A tyrosine on one of the target's helices lies amid the nanobody's binding loops, with acidic and basic side chains nearby. The target is the HTH lysR-type domain-containing protein of Pedobacter quisquiliarum, possibly just one domain of it. All structures and binding changes here are computed, not measured.

Target: MPPIKSITLNIHQLEHIIALDRFKNLSKAAEYCYVAEATLNTTIKKLEVQLGIVLFTRVQKHVYTTDAGAEIIVEAKKIVEQSEVLVATAKKIKSNLTAQAKVLADQTLV

Starting nanobody: QVQLVETGGGLVQPGGSLRLSCTASGFTVDFYNMTWYRQAPGKQRELVAVIRSSGSSTNYTDSVRGRFTISRDNTKNMVYLQMNSLKPEDTAVYYCNVGFRDSWGQGTQVTVSS

Co-folded model of the target and the binder:
Amino acid sequence: MPPIKSITLNIHQLEHIIALDRFKNLSKAAEYCYVAEATLNTTIKKLEVQLGIVLFTRVQKHVYTTDAGAEIIVEAKKIVEQSEVLVATAKKIKSNLTAQAKVLADQTLV
Amino acid sequence: QVQLVETGGGLVQPGGSLRLSCTASGFTVDFYNMTWYRQAPGKQRELVAVIRSSGSSTNYTDSVRGRFTISRDNTKNMVYLQMNSLKPEDTAVYYCNVGFRDSWGQGTQVTVSS
Repeated sequence: MPPIKSITLNIHQLEHIIALDRFKNLSKAAEYCYVAEATLNTTIKKLEVQLGIVLFTRVQKHVYTTDAGAEIIVEAKKIVEQSEVLVATAKKIKSNLTAQAKVLADQTLV
Repeated sequence: QVQLVETGGGLVQPGGSLRLSCTASGFTVDFYNMTWYRQAPGKQRELVAVIRSSGSSTNYTDSVRGRFTISRDNTKNMVYLQMNSLKPEDTAVYYCNVGFRDSWGQGTQVTVSS
């Protein structure tokens, strides 16, 4: 059994499983994620192998999230939301640093 | 906190145009995926358009591709849906949303009928 500690997660992989859970349809999830349907399916299957957990099943062309998948997706949503917070925080810091650099440059020009 | 207010809906004839606006407060729209959904009577809410935070790439459901355009204005903190060549099938309540949040506003009604 591969150790879970060695799993490398990508934010886009997490977005893909969250989108598939939201839309329950590969085509609509792929449209949201701006990727080909085949790419979305491959990415999700690779993540399932890495985790050792089946996240989704398909019954008569409908996509269903497994109970285990639902638990994983709860955590995936927290990670994606926090990554959005990180980016927003970085923008605010960059804006403050740019404003401070301009003030200092103006003060040193005599 | 986070608020999204949809405006710009109305009654329009087939072939007409409308521009929907989504006013955001409590966050800045340019760093989040922003989405328009719609819900026709008796149907589930469906994806219409998305504008992604990275690269500002857009995508659309097939039934509106080429007729609708999603955009955003970071200076006004707004997201728009320009709807051209409207059809009766476009009649629905339209909602905007941020990321995968589960909170929804009142939406704005679009009615396309002759």

Numbering runs sequentially along each chain, without an antibody scheme. Mutations are always in the binder, and each variant is built on and compared with the working design, the best so far.

## Variant 1: S57M and F100E

For the S57M, F100E variant, the interface is predicted to bind worse. In the working design, Ser57 of CDR2 rests against target Tyr34, while Phe100 of CDR3 packs among target Ile18, Ala19, Arg22 and Tyr32. The variant has no reliable placement. Putting a carboxylate in that largely nonpolar patch is a plausible cause, though Met57 may contribute.

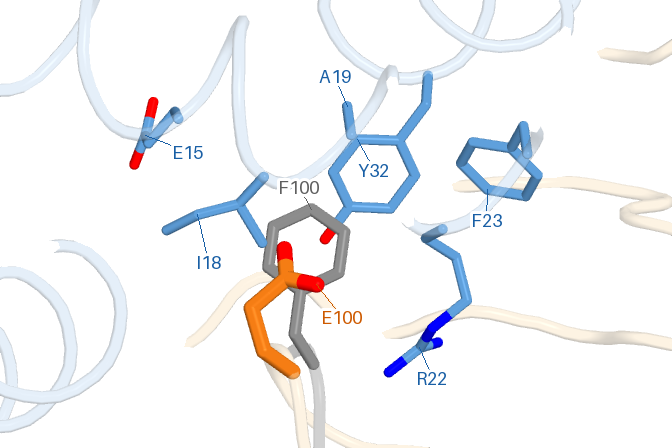
F100E laid onto the earlier pose near target Ile18, Ala19, Arg22 and Tyr32, with the old side chain gray, the new one orange and target residues blue. The close-ups each come from a single predicted structure, whose polar contacts are dashed; the description keeps to bonds found in a majority of the models.

## Variant 2: F100Y and R101K

The interaction made by the F100Y, R101K variant loses predicted strength. Arg101, also in CDR3, forms salt bridges with target Glu81 and Glu84. Lysine keeps its charge, and tyrosine adds only a hydroxyl to the ring at 100, yet the pose becomes uncertain. The hydroxyl may fit poorly, but the two effects cannot be separated.

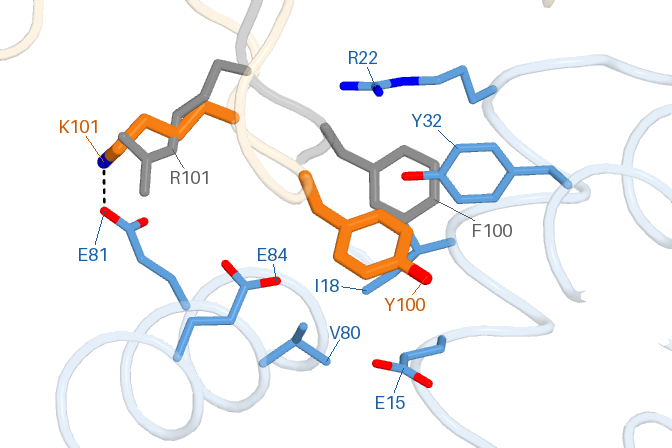
F100Y and R101K with target Ile18, Arg22, Tyr32, Glu81 and Glu84.

## Variant 3: R101E

The complex with the R101E variant is expected to bind less tightly than the working design. This single mutation puts a negative charge where arginine paired with target Glu81 and Glu84. Repulsion could explain why no dependable pose emerges.

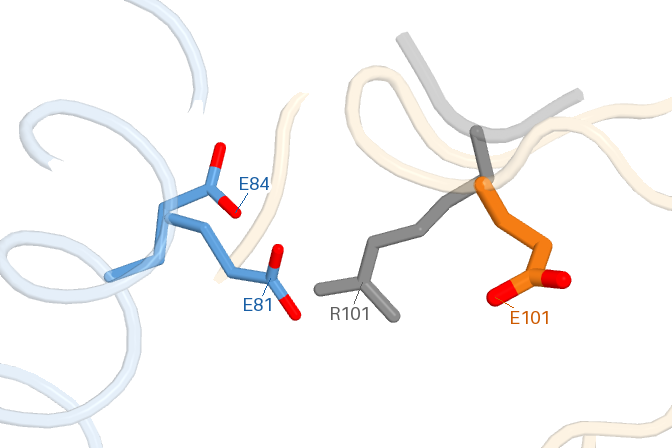
R101E laid onto the earlier pose beside target Glu81 and Glu84.

## Variant 4: D30E and R101S

With D30E and R101S, predicted binding improves. Position 30 in CDR1 only grazes target Lys91, before and after. Ser101 gives up both salt bridges, and its backbone hydrogen-bonds to target Arg22. Elsewhere, binder Asn33 and Thr61 gain hydrogen bonds to target Glu15 and Lys28 respectively, and binder Arg52 packs against target Tyr34. A smaller residue at 101 may let the nanobody settle differently, although neither mutation is tested alone. Both enter the working design.

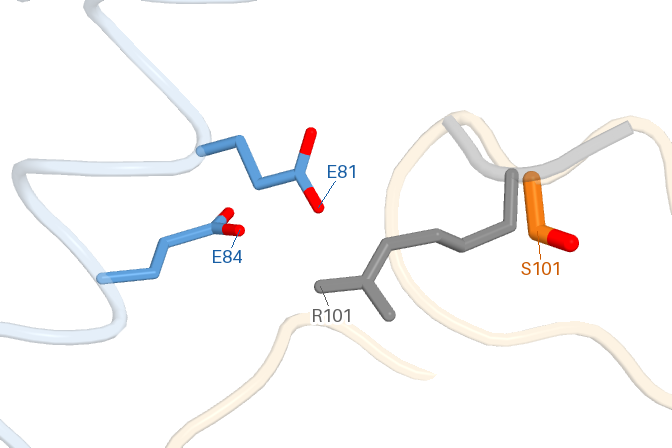
R101S beside target Glu81 and Glu84.

## Variant 5: E30W and T35Y

For the E30W, T35Y variant, the modelled interface binds far worse. Glu30 is peripheral, but Thr35 of CDR1 sits directly against target Tyr32. The variant cannot be placed with confidence, perhaps because a second ring crowds that tyrosine.

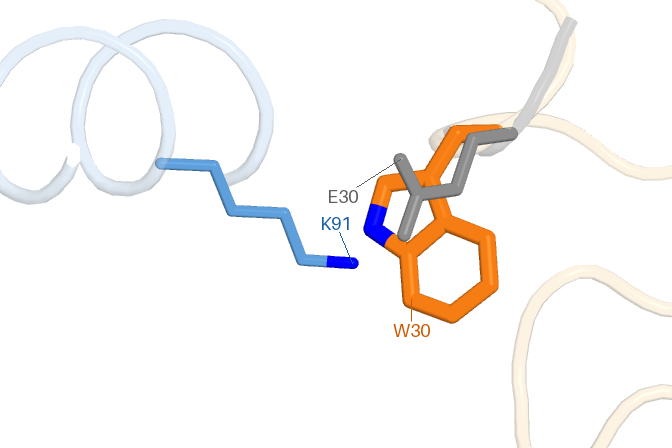
E30W laid onto the earlier pose near target Lys91.

## Variant 6: R52D and N59L

The interaction made by the R52D, N59L variant loses much of its predicted strength. Both positions are in CDR2. Arg52 pairs with target Glu15 and hydrogen-bonds to the backbone of target Tyr32, while Asn59 bonds to the backbone of target Glu31. Aspartate would face a like charge, and leucine's side chain cannot hydrogen-bond. Either change could account for the lack of a convincing pose.

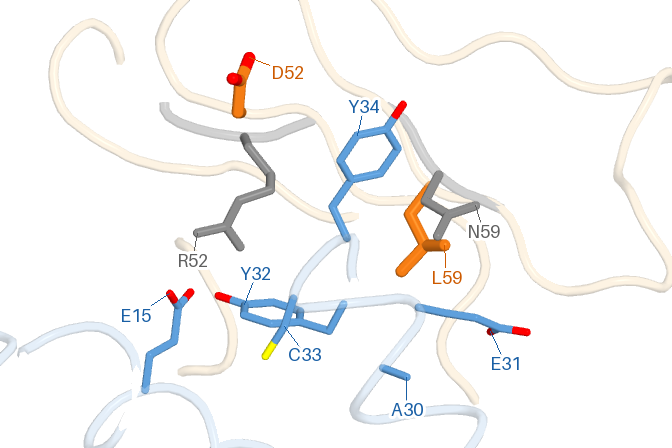
R52D and N59L laid onto the earlier pose near target Glu15, Glu31, Tyr32 and Tyr34.

## Variant 7: F100Y and S101R

The complex with the F100Y, S101R variant is predicted to bind far less tightly. Both original residues hold target Arg22 through their backbones, and the variant has no trustworthy pose. Arg101 is compatible with a pose in the starting design, so suspicion falls again on the hydroxyl at 100.

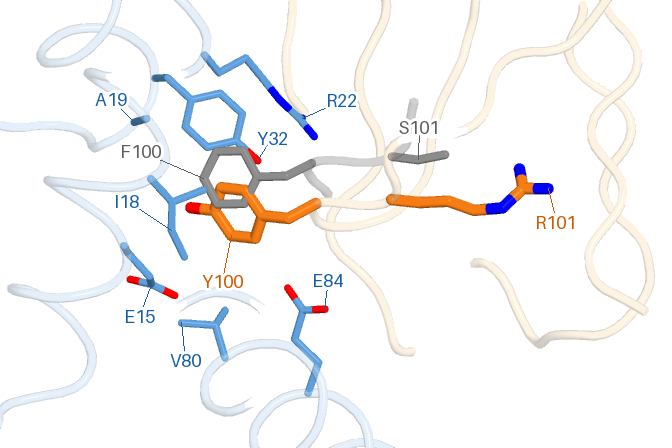
F100Y and S101R with target Glu15, Ile18, Arg22, Tyr32 and Glu84.

## Variant 8: F31D

With F31D alone, computed binding improves. The CDR1 phenylalanine lies against target Ala88 and Lys91, whereas aspartate forms a salt bridge with that lysine. Binder Asn33 also gains packing against target Tyr32. This edge of the site seems to suit a complementary charge better than a hydrophobic ring. Asp31 joins the working design.

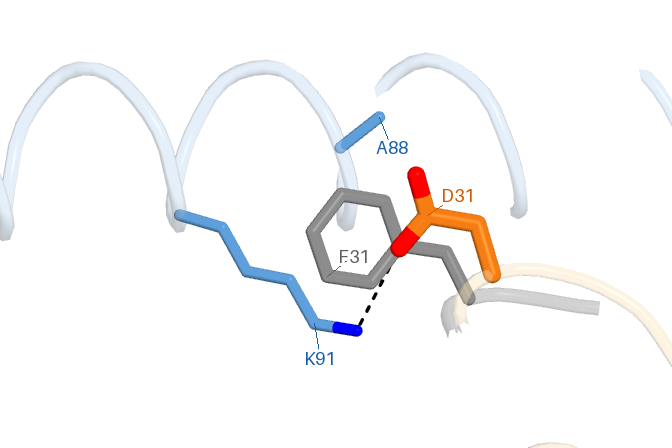
F31D beside target Ala88 and Lys91.

## Variant 9: S57T and F100L

For the S57T, F100L variant, the interface is expected to bind worse. Thr57 meets target Tyr34 as serine does. Leu100 keeps phenylalanine's partners and adds target Phe23, but neighbouring binder Gly99 loses its backbone hydrogen bond to target Tyr32. A branched side chain may fill this patch less well than a flat ring.

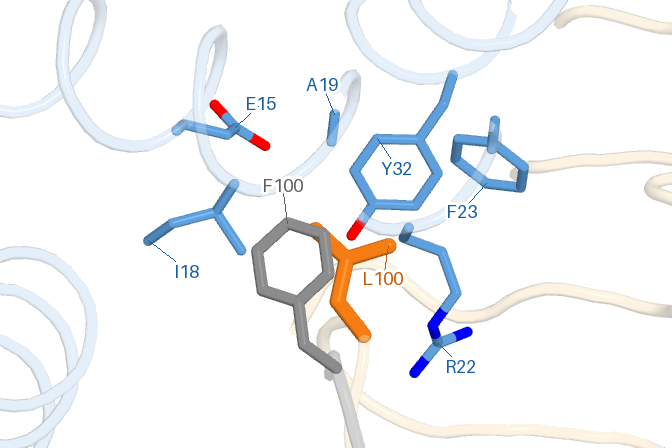
F100L among target Ile18, Ala19, Arg22, Phe23 and Tyr32.

## Variant 10: N59Y and S101T

The interaction made by the N59Y, S101T variant is predicted to weaken sharply. Tyrosine replaces the compact amide that bonds to the backbone of target Glu31 and packs against target Tyr34. Threonine adds a branch beside the backbone contact with target Arg22. Either could disturb the fit, and no clear pose remains to tell which.

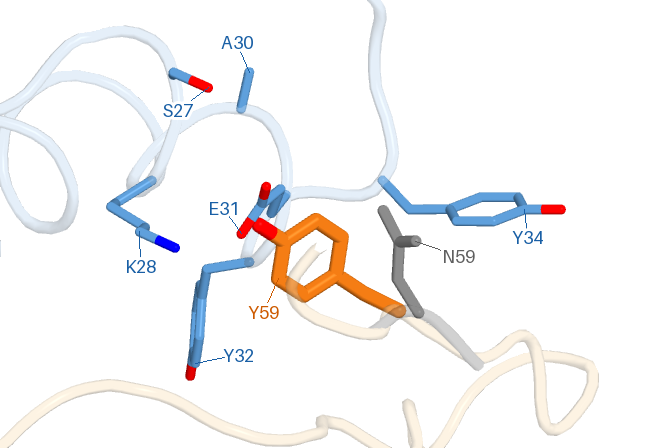
N59Y laid onto the earlier pose near target Lys28, Glu31, Tyr32 and Tyr34.

## Variant 11: D31M and N59R

The complex with the D31M, N59R variant binds far less tightly in the prediction. Methionine cannot keep the salt bridge to target Lys91. Arginine might seem a good partner for target Glu31, but Asn59 bonds to that residue's backbone, which a longer side chain may overshoot. The placement is too uncertain to check this.

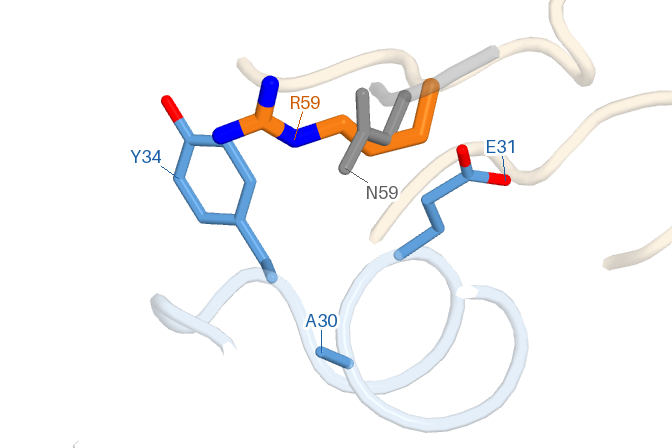
N59R near target Ala30, Glu31 and Tyr34.

## Variant 12: Y32R and G99D

With Y32R and G99D, predicted binding worsens greatly. The binder's own Tyr32, in CDR1, packs against target Glu84, and Gly99 in CDR3 makes a backbone hydrogen bond to the target's Tyr32. Arginine could in principle pair with the glutamate, but no credible pose appears. There may be little room for a side chain at 99.

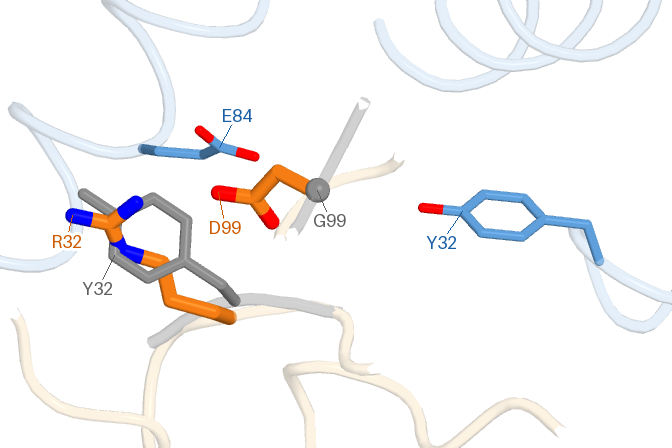
Y32R and G99D laid onto the earlier pose near target Tyr32 and Glu84.

## Variant 13: D31Y and V50I

For the D31Y, V50I variant, the computed interface binds far worse. Tyrosine removes the charge paired with target Lys91, and isoleucine enlarges a CDR2 residue already touching target Tyr32. The pose becomes unreliable. Since the earlier Phe31 supports a pose, crowding at 50 may be part of the cause.

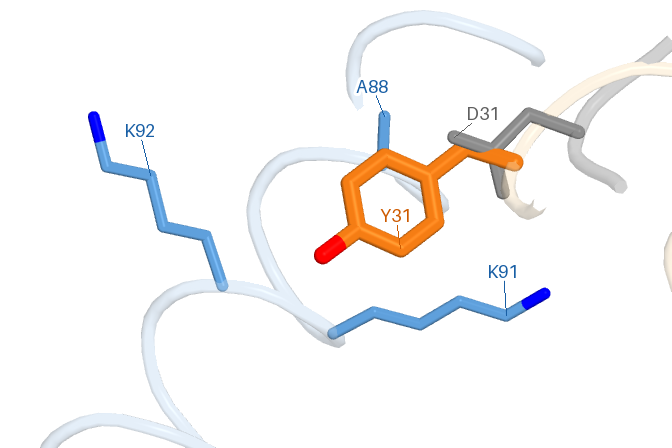
D31Y near target Ala88, Lys91 and Lys92.

## Variant 14: R52M

The interaction made by the R52M variant suffers a large predicted loss of strength, and no firm pose survives. Methionine is long enough to offer packing near target Cys33, but it cannot replace the salt bridge to target Glu15 or the hydrogen bond to target Tyr32's backbone. As a lone mutation, it points to arginine's charged tip as an anchor.

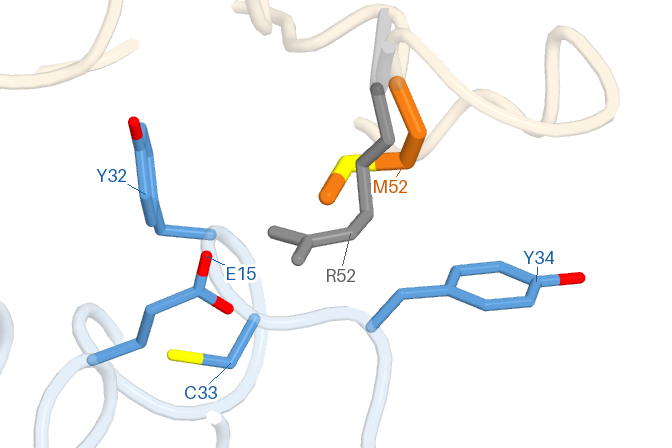
R52M laid onto the earlier pose near target Glu15, Tyr32, Cys33 and Tyr34.

## Variant 15: F100L and S101R

The complex with the F100L, S101R variant is expected to bind less tightly. Leu100 keeps the same partners, Arg101 regains a salt bridge to target Glu84, and binder Asp102 gains one to target Lys77. However, binder Asn97 loses its hydrogen bond to target Arg22, and binder Arg52 no longer packs against target Cys33. The new charge pairs apparently do not compensate for a poorer central fit.

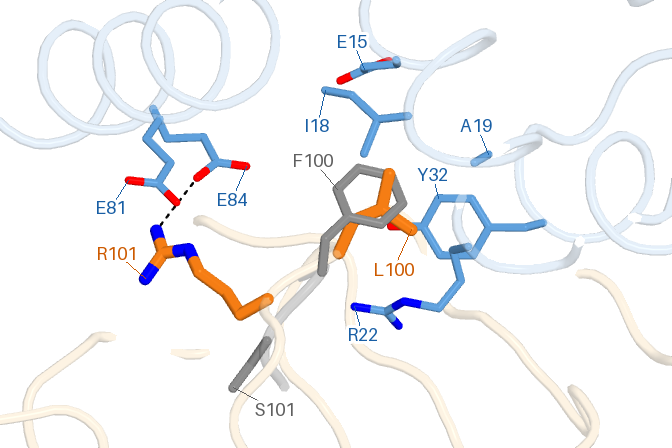
F100L and S101R with target Ile18, Arg22, Tyr32, Glu81 and Glu84.

## Variant 16: S53A and F100L

With S53A and F100L, modelled binding worsens. Neither serine nor alanine at CDR2 position 53 makes a lasting target contact. Leu100 trades side-chain packing on target Arg22 for target Phe23, and binder Gly99 again loses its bond to target Tyr32. All three Leu100 variants fall short, which implicates the missing ring.

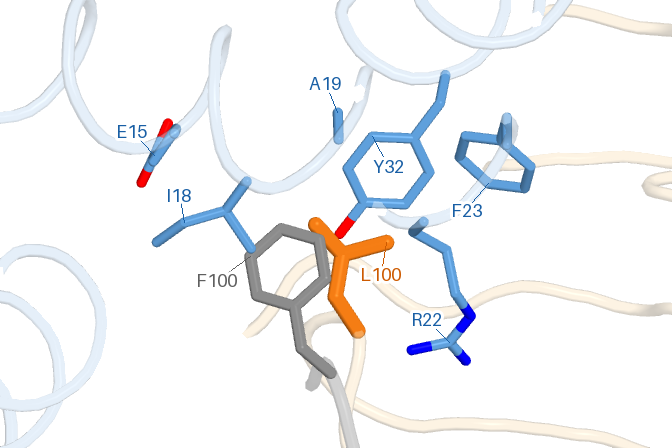
F100L with target Ile18, Ala19, Arg22, Phe23 and Tyr32.

## Variant 17: S53K and S57L

For the S53K, S57L variant, the interface is predicted to bind better. Lys53 reaches from a previously idle position to form a salt bridge with target Glu84. Leu57 keeps the contact with target Tyr34 and offers its ring more nonpolar surface. Either or both may supply the gain, and both are kept.

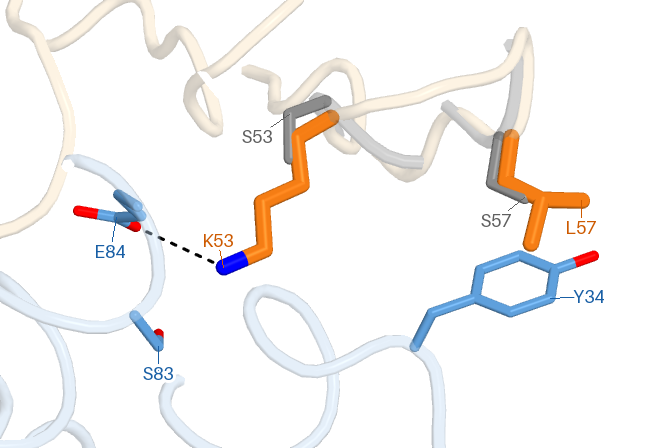
S57L and S53K with target Tyr34, Ser83 and Glu84.

## The resulting design

Variant 17 is the best overall, carrying D30E, F31D, S53K, S57L and R101S. Its predicted binding is far better than that of the start, though the modelled interface is only moderately confident.

Final nanobody: QVQLVETGGGLVQPGGSLRLSCTASGFTVEDYNMTWYRQAPGKQRELVAVIRKSGSLTNYTDSVRGRFTISRDNTKNMVYLQMNSLKPEDTAVYYCNVGFSDSWGQGTQVTVSS

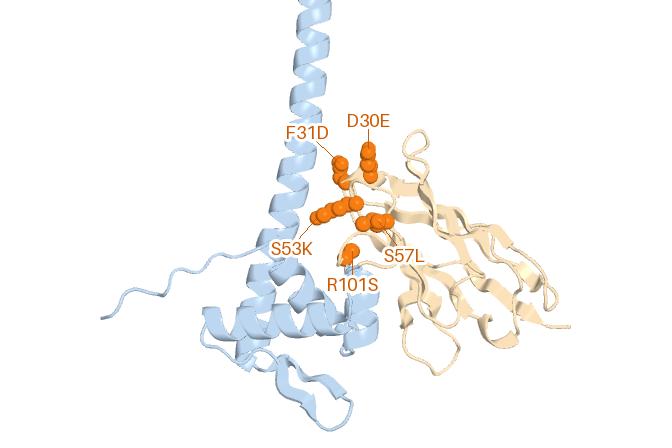
The whole final complex, with the target pale blue, the binder pale orange and side chains that differ from the start as orange spheres.

## What this target wants

The predictions favor a close fit around target Tyr32 and Arg22. Binder Thr35, Leu47, Val50 and Phe100 pack against the tyrosine, with phenylalanine preferred at 100. Binder Tyr37, Asn97, Asp102 and the backbone at 100 and 101 hold the arginine.

Around this centre, they favor complementary charges: binder Arg52 for target Glu15, Asp31 for target Lys91 and, with less direct evidence, Lys53 for target Glu84. Asparagine at 59, serine at 101 and leucine at 57 also belong to the favored combination, though none is tested in isolation.

The clearest things to avoid are removing Arg52 and placing glutamate at 101. Paired mutations also argue against replacing Phe100 or Asn59 and against adding bulk at 35, 50 or 99. Extra salt bridges appear worthwhile only when the central fit is preserved.